Antibody variants against a dinitrogenase iron-molybdenum cofactor protein

The target, a dinitrogenase iron-molybdenum cofactor protein from Methanomicrobiales: MMVCVTSKGPGPDDLAEERFGRSPYFLFRDTEGGEWSSVANEFADAAGGVGPRAAQVLIDRGARVLITGNVGGNALAVIQAAGIEIYMYRESGTAGDAFQKFTAGQLKKFA

The starting antibody Fv: VH: QVQLQESGPGLVKPSETLSLTCTVSGFSPRTSIVHWVRQAPGKGLEWLGVIYPAGLTYYNTPFTSRLTISVDTSKNQFSLKLSSVTAADTAVYYCARFFQSALDHWGQGTLVTVSS VL: EIVLTQSPDFQSVTPKEKVTITCRASQSVGSLLHWYQQKPDQSPKLLIKHISTLQSGIPSRFSGSGSGTDFTLTINSLEAEDAATYYCQQSANQPLTFGQGTKLEIK

In silico complex, binder last:
């Protein structure tokens, strides 16, 4: 299944980002294998619609799971309506570390 | 095939509410983002608003007090209501799918004339 | 609100000529600038998304370029069927905004 991790940089060795809507990057990896890919959030500081716009990136990429630290109410509603499950990562670590903890069943599901 | 089709009355009296339906096929309204855009005769395109999954909406500032956009996922239908219409609301109304940050598929449009 | 200003507003063009339409944004839109074609009595059709990505089914004579605030739609060797109004549109910020349109006519 396709998993998204919010990240401070474009690679899995960059630090995970706790913010969803204003995350600098969205990283994607399939749990069945393959390479990481990334999408820069060019307008993380845009006025209005930041959370729903970020959620659109996940929907367009076919994500089934989001790993992040915090999700605002408007973004949350959109993500859950799209059938995307949210897992919380609020530790110091890389996006790769967050993904590995998810695959090991070590992250708490948001809801 | 991704398709959108607008429908509604062609004529609405001033001060009444304009009501439109956008029927979709070829994609899931539950997980999709749809925008509404209008075009007054001989004029350019004006963005009205957007609806996200879960029914979350954002409206262009001039319309925030009069516009309601909604979705009925069981009917594959989006709806637009614009209250207290005037002649200035005469336009062709479009619904369009928002995908990868662009409006990639549009309905055929429906003309609404506001006249006594 | 991001204002998009197109140039020219109108152009009458002989077939097979090269046509250039510009779009200037009042602030940076990054790569989130798109082009639409609207023929008389028809809905807009997406031609190019993200500055330069040509949509499926669109002839290769259409191309897009630019960055930041300055963007160009180019039609190489104009054909009669290209008579239409062309709009740029940004999706970097809400509200989404369109340029005022460029009407092309064939001589």
């Amino acid at each position: 299944m396709m998993v998204c991790v919010t990240s401070k940089g474009p690679g899995p060795d960059d630090l995970a980002e706790e913010r969803f809507g204003r995350s600098p990057y969205f990283l994607f990896r399939d749990t069945e294998g393959g390479e990481w890919s990334s999408v820069a959030n060019e307008f993380a500081d845009a006025a209005g619609g930041v959370g729903p716009r970020a959620a659109q990136v996940l929907i367009d990429r076919g994500a089934r799971v989001l790993i992040t630290g915090n999700v605002g109410g408007n973004a949350l509603a959109v993500i859950q309506a799209a059938g995307i499950e949210i897992y919380m990562y609020r530790e110091s670590g890389t996006a790769g570390d967050a993904f590995q903890k998810f695959t090991a069943g070590q992250l708490k599901k948001f809801a | 095939q991704v398709q959108l089709q607008e429908s509604g009355p062609g004529l609405v009296k001033p001060s009444e509410t304009l009501s439109l339906t956008c029927t979709v096929s070829g994609f899931s309204p539950r997980t999709s983002i749809v925008h509404w855009v209008r075009q007054a005769p001989g004029k350019g395109l004006e963005w009205l608003g957007v609806i996200y999954p879960a029914g979350l909406t954002y409206y262009n500032t001039p319309f925030t007090s009069r516009l309601t956009i909604s979705v009925d996922t069981s009917k594959n239908q989006f709806s637009l209501k614009l209250s207290s219409v005037t002649a200035a609301d005469t336009a062709v109304y479009y619904c369009a799918r928002f995908f990868q940050s662009a409006l990639d598929h549009w309905g055929q449009g429906t003309l609404v004339t506001v006249s006594s | 609100e991001i204002v998009l200003t197109q140039s020219p507003d109108f152009q009458s063009v002989t077939p097979k000529e090269k046509v250039t339409i510009t779009c200037r944004a009042s602030q940076s839109v990054g790569s989130l600038l798109h082009w639409y074609q609207q023929k008389p009595d028809q809905s807009p059709k997406l031609l190019i998304k993200h500055i330069s990505t040509l949509q499926s089914g669109i002839p290769s004579r259409f191309s897009g370029s630019g960055s930041g605030t300055d963007f160009t739609l180019t039609i190489n060797s104009l054909e009669a069927e290209d008579a239409a109004t062309y709009y740029c549109q940004q999706s970097a910020n809400q509200p989404l905004t369109f340029g005022q349109g460029t009407k092309l006519e064939i001589k």

The site comprised two helical stretches of the target, one bearing P52, Q56 and D60 and the other N74, A77, V78, A81 and A82, together with a loop carrying E42 and F43. VH covered the helices, while CDR-L1 of VL met the loop. Antibody residues are marked VH or VL and numbered sequentially along each chain; unmarked residues belong to the target.

Every structure, and every gain, loss or tie described here, was computed rather than measured. Each round was compared with the parent, the best design up to that point.

Round 1 made VH R30S in CDR-H1, replacing an arginine that hydrogen-bonded to the backbone of A81. The variant ranked level with the parent and was not kept. Serine only grazed A81, suggesting that the bond contributed little.

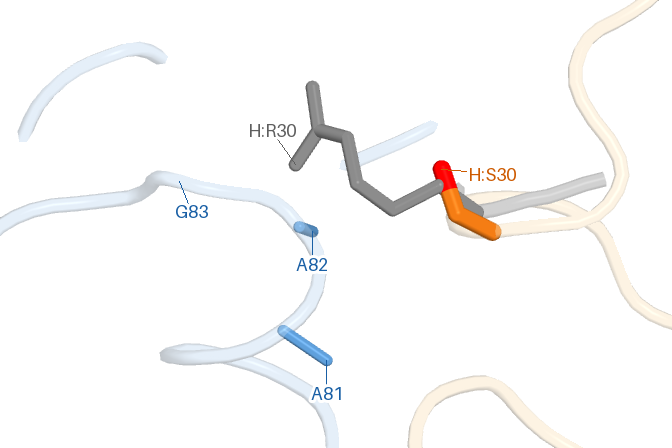
VH R30S near A81, A82 and G83, with the old side chain gray, the new one orange and target residues blue. Dashes in these pictures mark polar contacts in a single prediction; the discussion ignores those that don't recur across predictions.

Round 2 tested the same arginine and its bond to A81 with VH R30T. The ranking hardly moved, and the parent stayed. Threonine scarcely reached A81, again implying a dispensable bond.

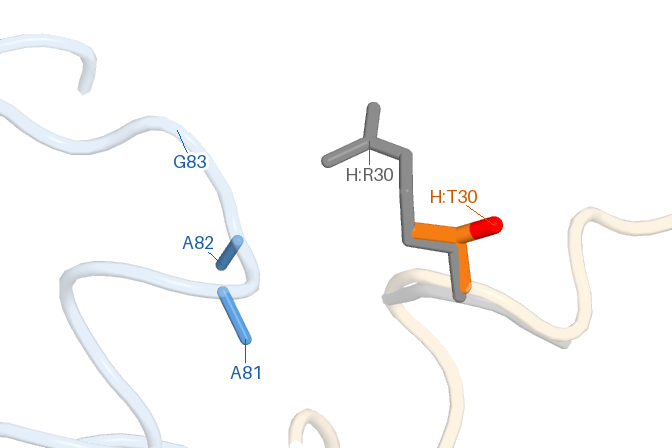
VH R30T beside target A81, A82 and G83.

Round 3 combined VH F99N + VL G30V. The CDR-H3 phenylalanine lay against D60, and the CDR-L1 glycine brushed E42. This pair ranked far worse and was dropped. No reliable arrangement of the complex emerged, so the contacts could not show which replacement was responsible.

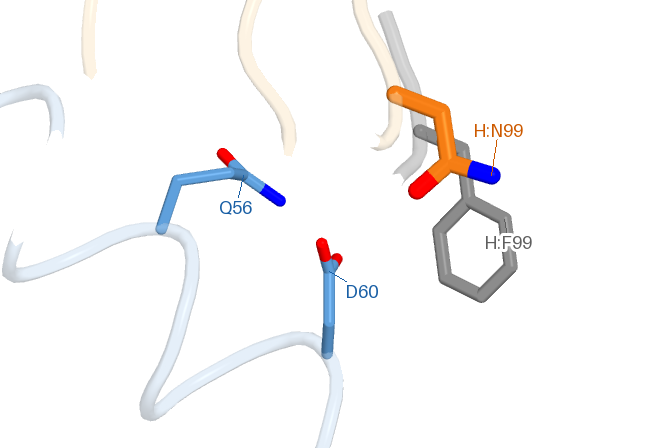
VH F99N with target Q56 and D60.

In round 4, VH Y52A + VL S28I replaced a CDR-H2 tyrosine resting on P52 and V78 and a CDR-L1 serine with no consistent target contact. The result ranked far worse, leaving the parent in place. The antibody could not be positioned confidently. Removing a ring that spanned both helices was a plausible cause, though it was not tested alone.

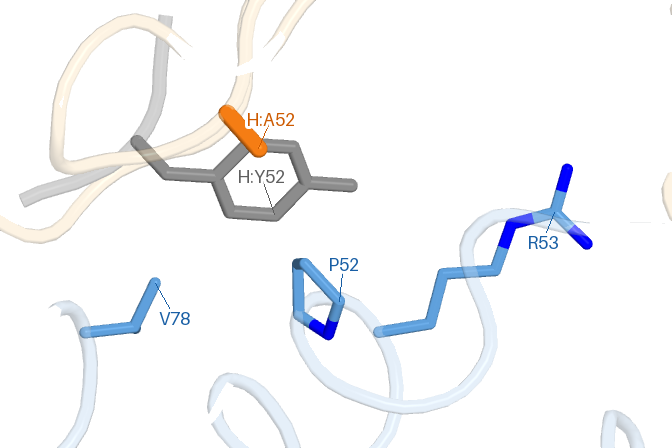
VH Y52A with target P52, R53 and V78.

Round 5 introduced VH Q100F in CDR-H3, where glutamine lay against D60 and bonded to it through its own backbone. It ranked far better and became the parent. Phenylalanine preserved both contacts and also reached R61, although VH Y52 lost touch with V78. The ring probably offered a broader surface for the hydrocarbon portions of D60 and R61: even charged residues have parts suited to nonpolar packing.

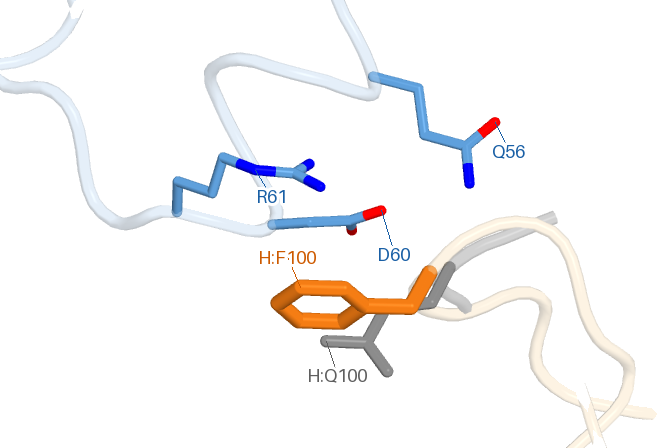
VH Q100F with target Q56, D60 and R61.

Round 6 paired VH F99L + VL S31G. The phenylalanine touched D60, while the CDR-L1 serine hydrogen-bonded to E42 through both backbone and side chain. The variant ranked worse and was set aside. Leucine still met D60, but glycine retained only the backbone bond. Losing a hydroxyl that suited the carboxylate of E42 may have mattered, though leucine could have contributed.

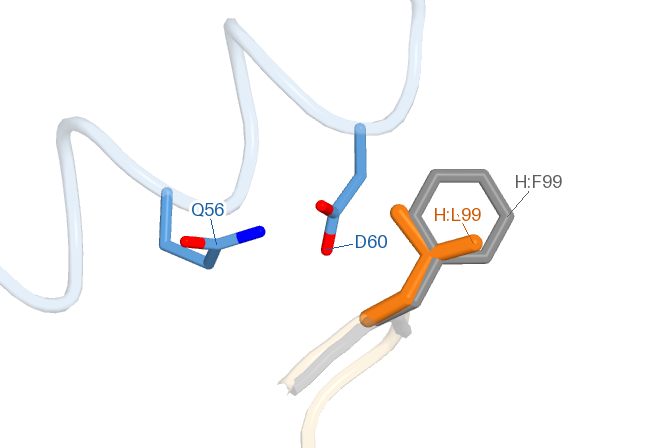
VH F99L beside target Q56 and D60.

Round 7 brought VH I33V + VL G30K, changing a CDR-H1 isoleucine against Q56 and the glycine that skimmed E42. Ranking better, this became the parent. Valine maintained the Q56 contact. Lysine lay along E42, hydrogen-bonded to its backbone and formed a salt bridge with D45. A positive side chain plausibly suited this acidic loop, but its effect was not separated from that of valine.

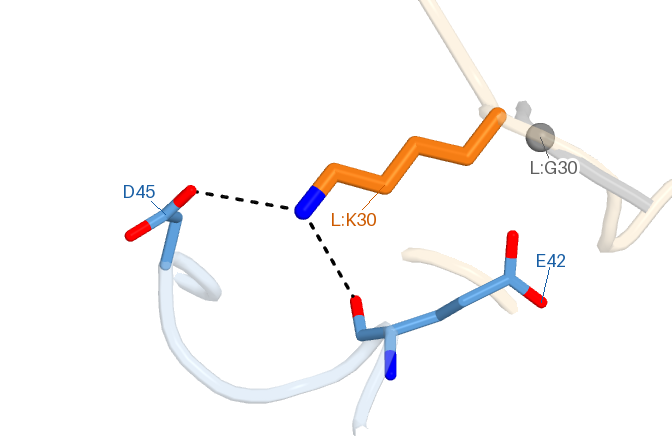
VL G30K with target E42 and D45.

Round 8 tried VH Y52M + VL N93D. The tyrosine now rested on P52 and R53, and the CDR-L3 asparagine hydrogen-bonded to the backbone of A47. The pair ranked far worse and was discarded. Without a dependable model of the complex, explanations remained tentative: methionine lacks a flat ring, and aspartate lacks asparagine's hydrogen-bond donor.

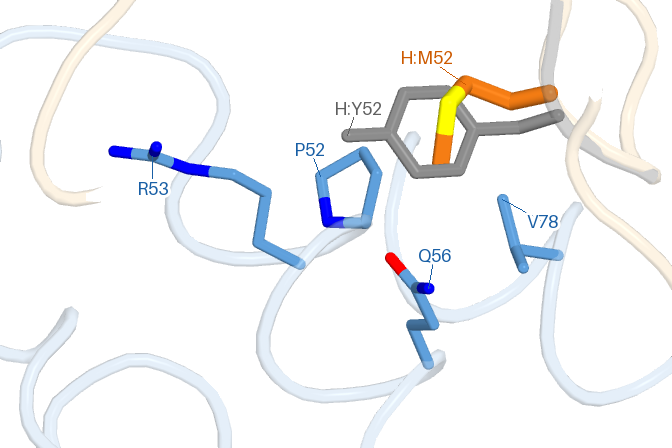
VH Y52M, superimposed on the parent's pose, with target P52, R53, Q56 and V78.

Round 9 made VH P53V at a CDR-H2 proline touching V78. It ranked about equal, so proline stayed. Valine also met V78, suggesting that either small nonpolar residue could serve. Elsewhere, the backbone of VH T31 gained a hydrogen bond to Q56, while VH Y58 lost contact with P52.

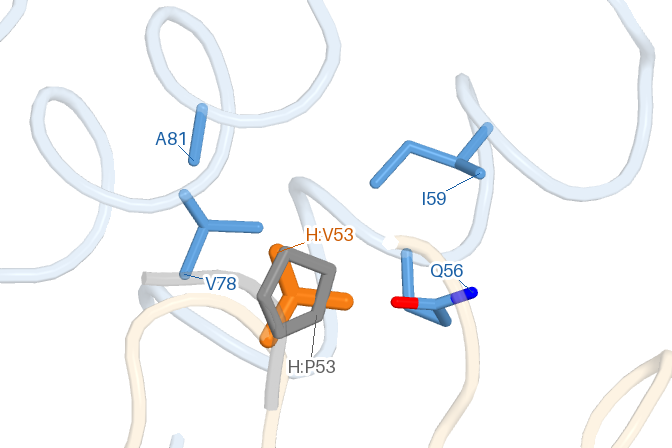
VH P53V among target Q56, I59, V78 and A81.

In round 10, VH F99V shortened the side chain lying against D60. The ranking was essentially unchanged, and the parent remained. Valine only brushed Q56 and D60, and VL N93 lost its bond to A47. Apparently neither that bond nor the ring was essential.

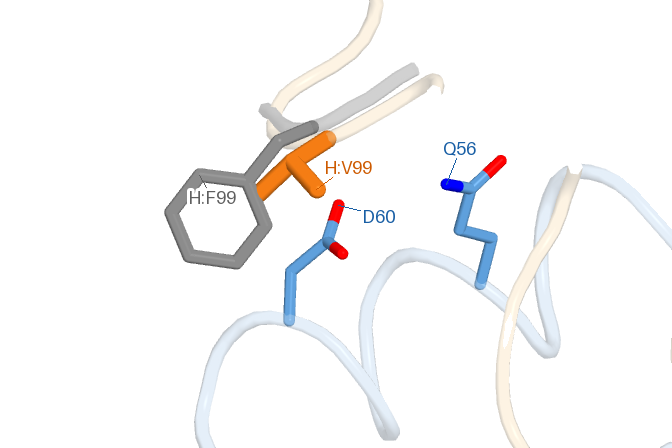
VH F99V with target Q56 and D60.

Round 11 added a hydroxyl to the same ring on D60 through VH F99Y. This roughly tied with the parent and was not adopted. Tyrosine sat against D60 as before, with no new bond from its hydroxyl.

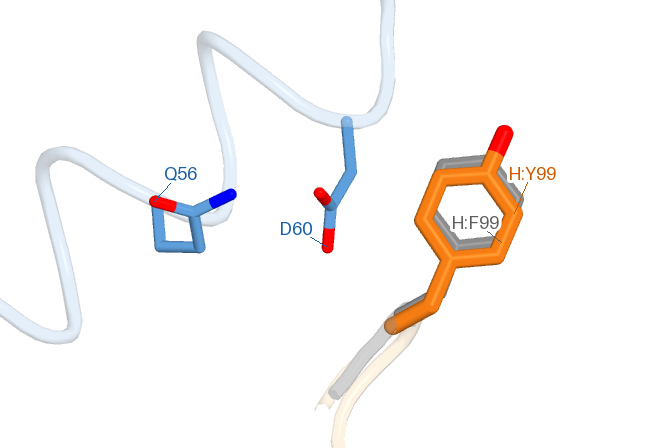
VH F99Y with target Q56 and D60.

Round 12 joined VH Y58I + VL K30H. The CDR-H2 tyrosine covered G49 and P52, and the lysine engaged E42 and D45. The combination ranked worse and was rejected. Isoleucine barely reached G49; histidine kept the E42 contacts but not the salt bridge. VL L32 also parted from F43, and VL N93 from the backbone of A47. The cost could have come from reduced packing, lost charge or both.

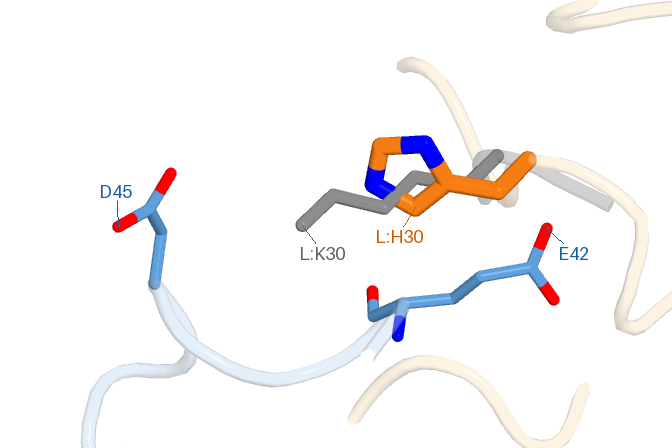
VL K30H beside target E42 and D45.

Round 13 tested VH T31G + VL Q94V, replacing a CDR-H1 threonine against A82 and a CDR-L3 glutamine that grazed R53. It ranked worse, and the parent stood. Glycine left A82 and merely brushed I59, valine remained marginal at R53, and the VL N93 bond to A47 disappeared. Lost packing on A82 was a reasonable but unproven explanation.

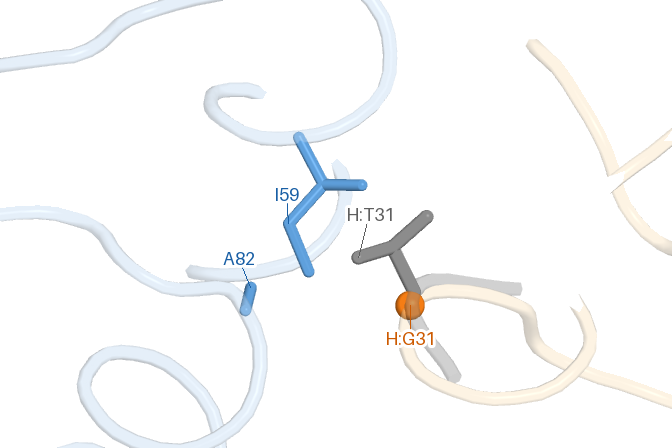
VH T31G with target I59 and A82.

Round 14 applied VH T31L + VH Y52Q to the threonine on A82 and the tyrosine on P52 and R53. This variant ranked far worse and went no further. It yielded no trustworthy placement, like both earlier variants lacking VH Y52. That pattern implicated the tyrosine, although each had carried a second replacement.

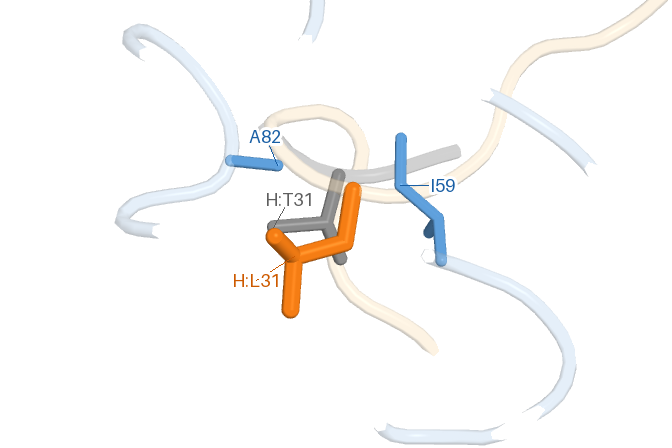
VH T31L, superimposed on the parent's pose, with target I59 and A82.

Round 15 combined VH L56I + VL K30H. The CDR-H2 leucine touched P52 and N74, while the lysine held E42 and D45. The pair ranked better and was kept. Isoleucine lay against N74 and V78, and histidine retained only packing against E42. VH F98 gained contact with R53, while VL L32 lost F43 and VL A92 lost a backbone hydrogen bond to R53. Since histidine had also appeared in the worse-ranked round 12, the accompanying replacement probably made the difference, perhaps because isoleucine's branching fitted the nonpolar surface at V78.

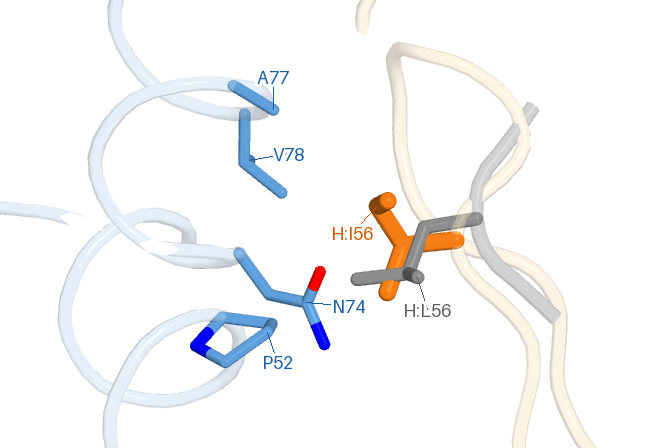
VH L56I with target P52, N74, A77 and V78.

The best design overall came from round 15 and carried VH I33V + VH L56I + VH Q100F + VL G30H relative to the start. It ranked far better than the start, and its interface was predicted with confidence.

Its sequence: VH: QVQLQESGPGLVKPSETLSLTCTVSGFSPRTSVVHWVRQAPGKGLEWLGVIYPAGITYYNTPFTSRLTISVDTSKNQFSLKLSSVTAADTAVYYCARFFFSALDHWGQGTLVTVSS VL: EIVLTQSPDFQSVTPKEKVTITCRASQSVHSLLHWYQQKPDQSPKLLIKHISTLQSGIPSRFSGSGSGTDFTLTINSLEAEDAATYYCQQSANQPLTFGQGTKLEIK

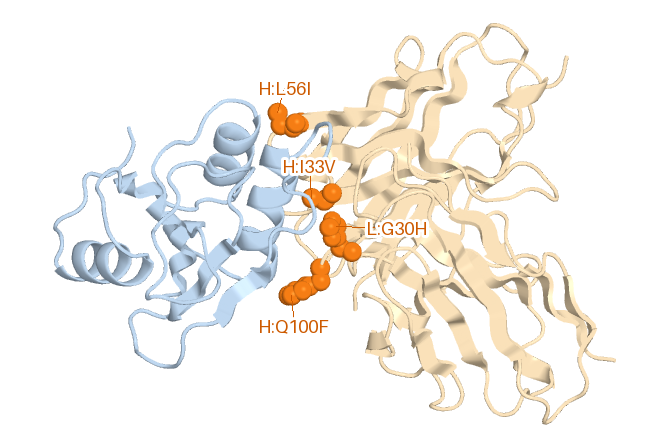
The whole final complex, with the target pale blue, the antibody pale orange and side chains differing from the start as orange spheres.

Against this target, the predictions favored aromatic and nonpolar side chains over the helices. The clearest case was phenylalanine at VH 100, against D60 and R61. Paired replacements gave less direct support for tyrosine at VH 52 over P52 and R53, tyrosine at VH 58 over G49 and P52, isoleucine at VH 56 beside N74 and V78, and threonine at VH 31 against A82. At the acidic loop, the better-ranked designs had polar partners for E42: serine at VL 31 and lysine or histidine at VL 30, with no strict need for a salt bridge.

There was latitude at VH 30 for serine or threonine, at VH 53 for valine, and at VH 99 for valine or tyrosine. For predicted binding, the main things to avoid were replacing VH Y52 and combining VH F99N + VL G30V, followed by trimming away the side-chain contacts at VH 31, VH 58 or VL 31.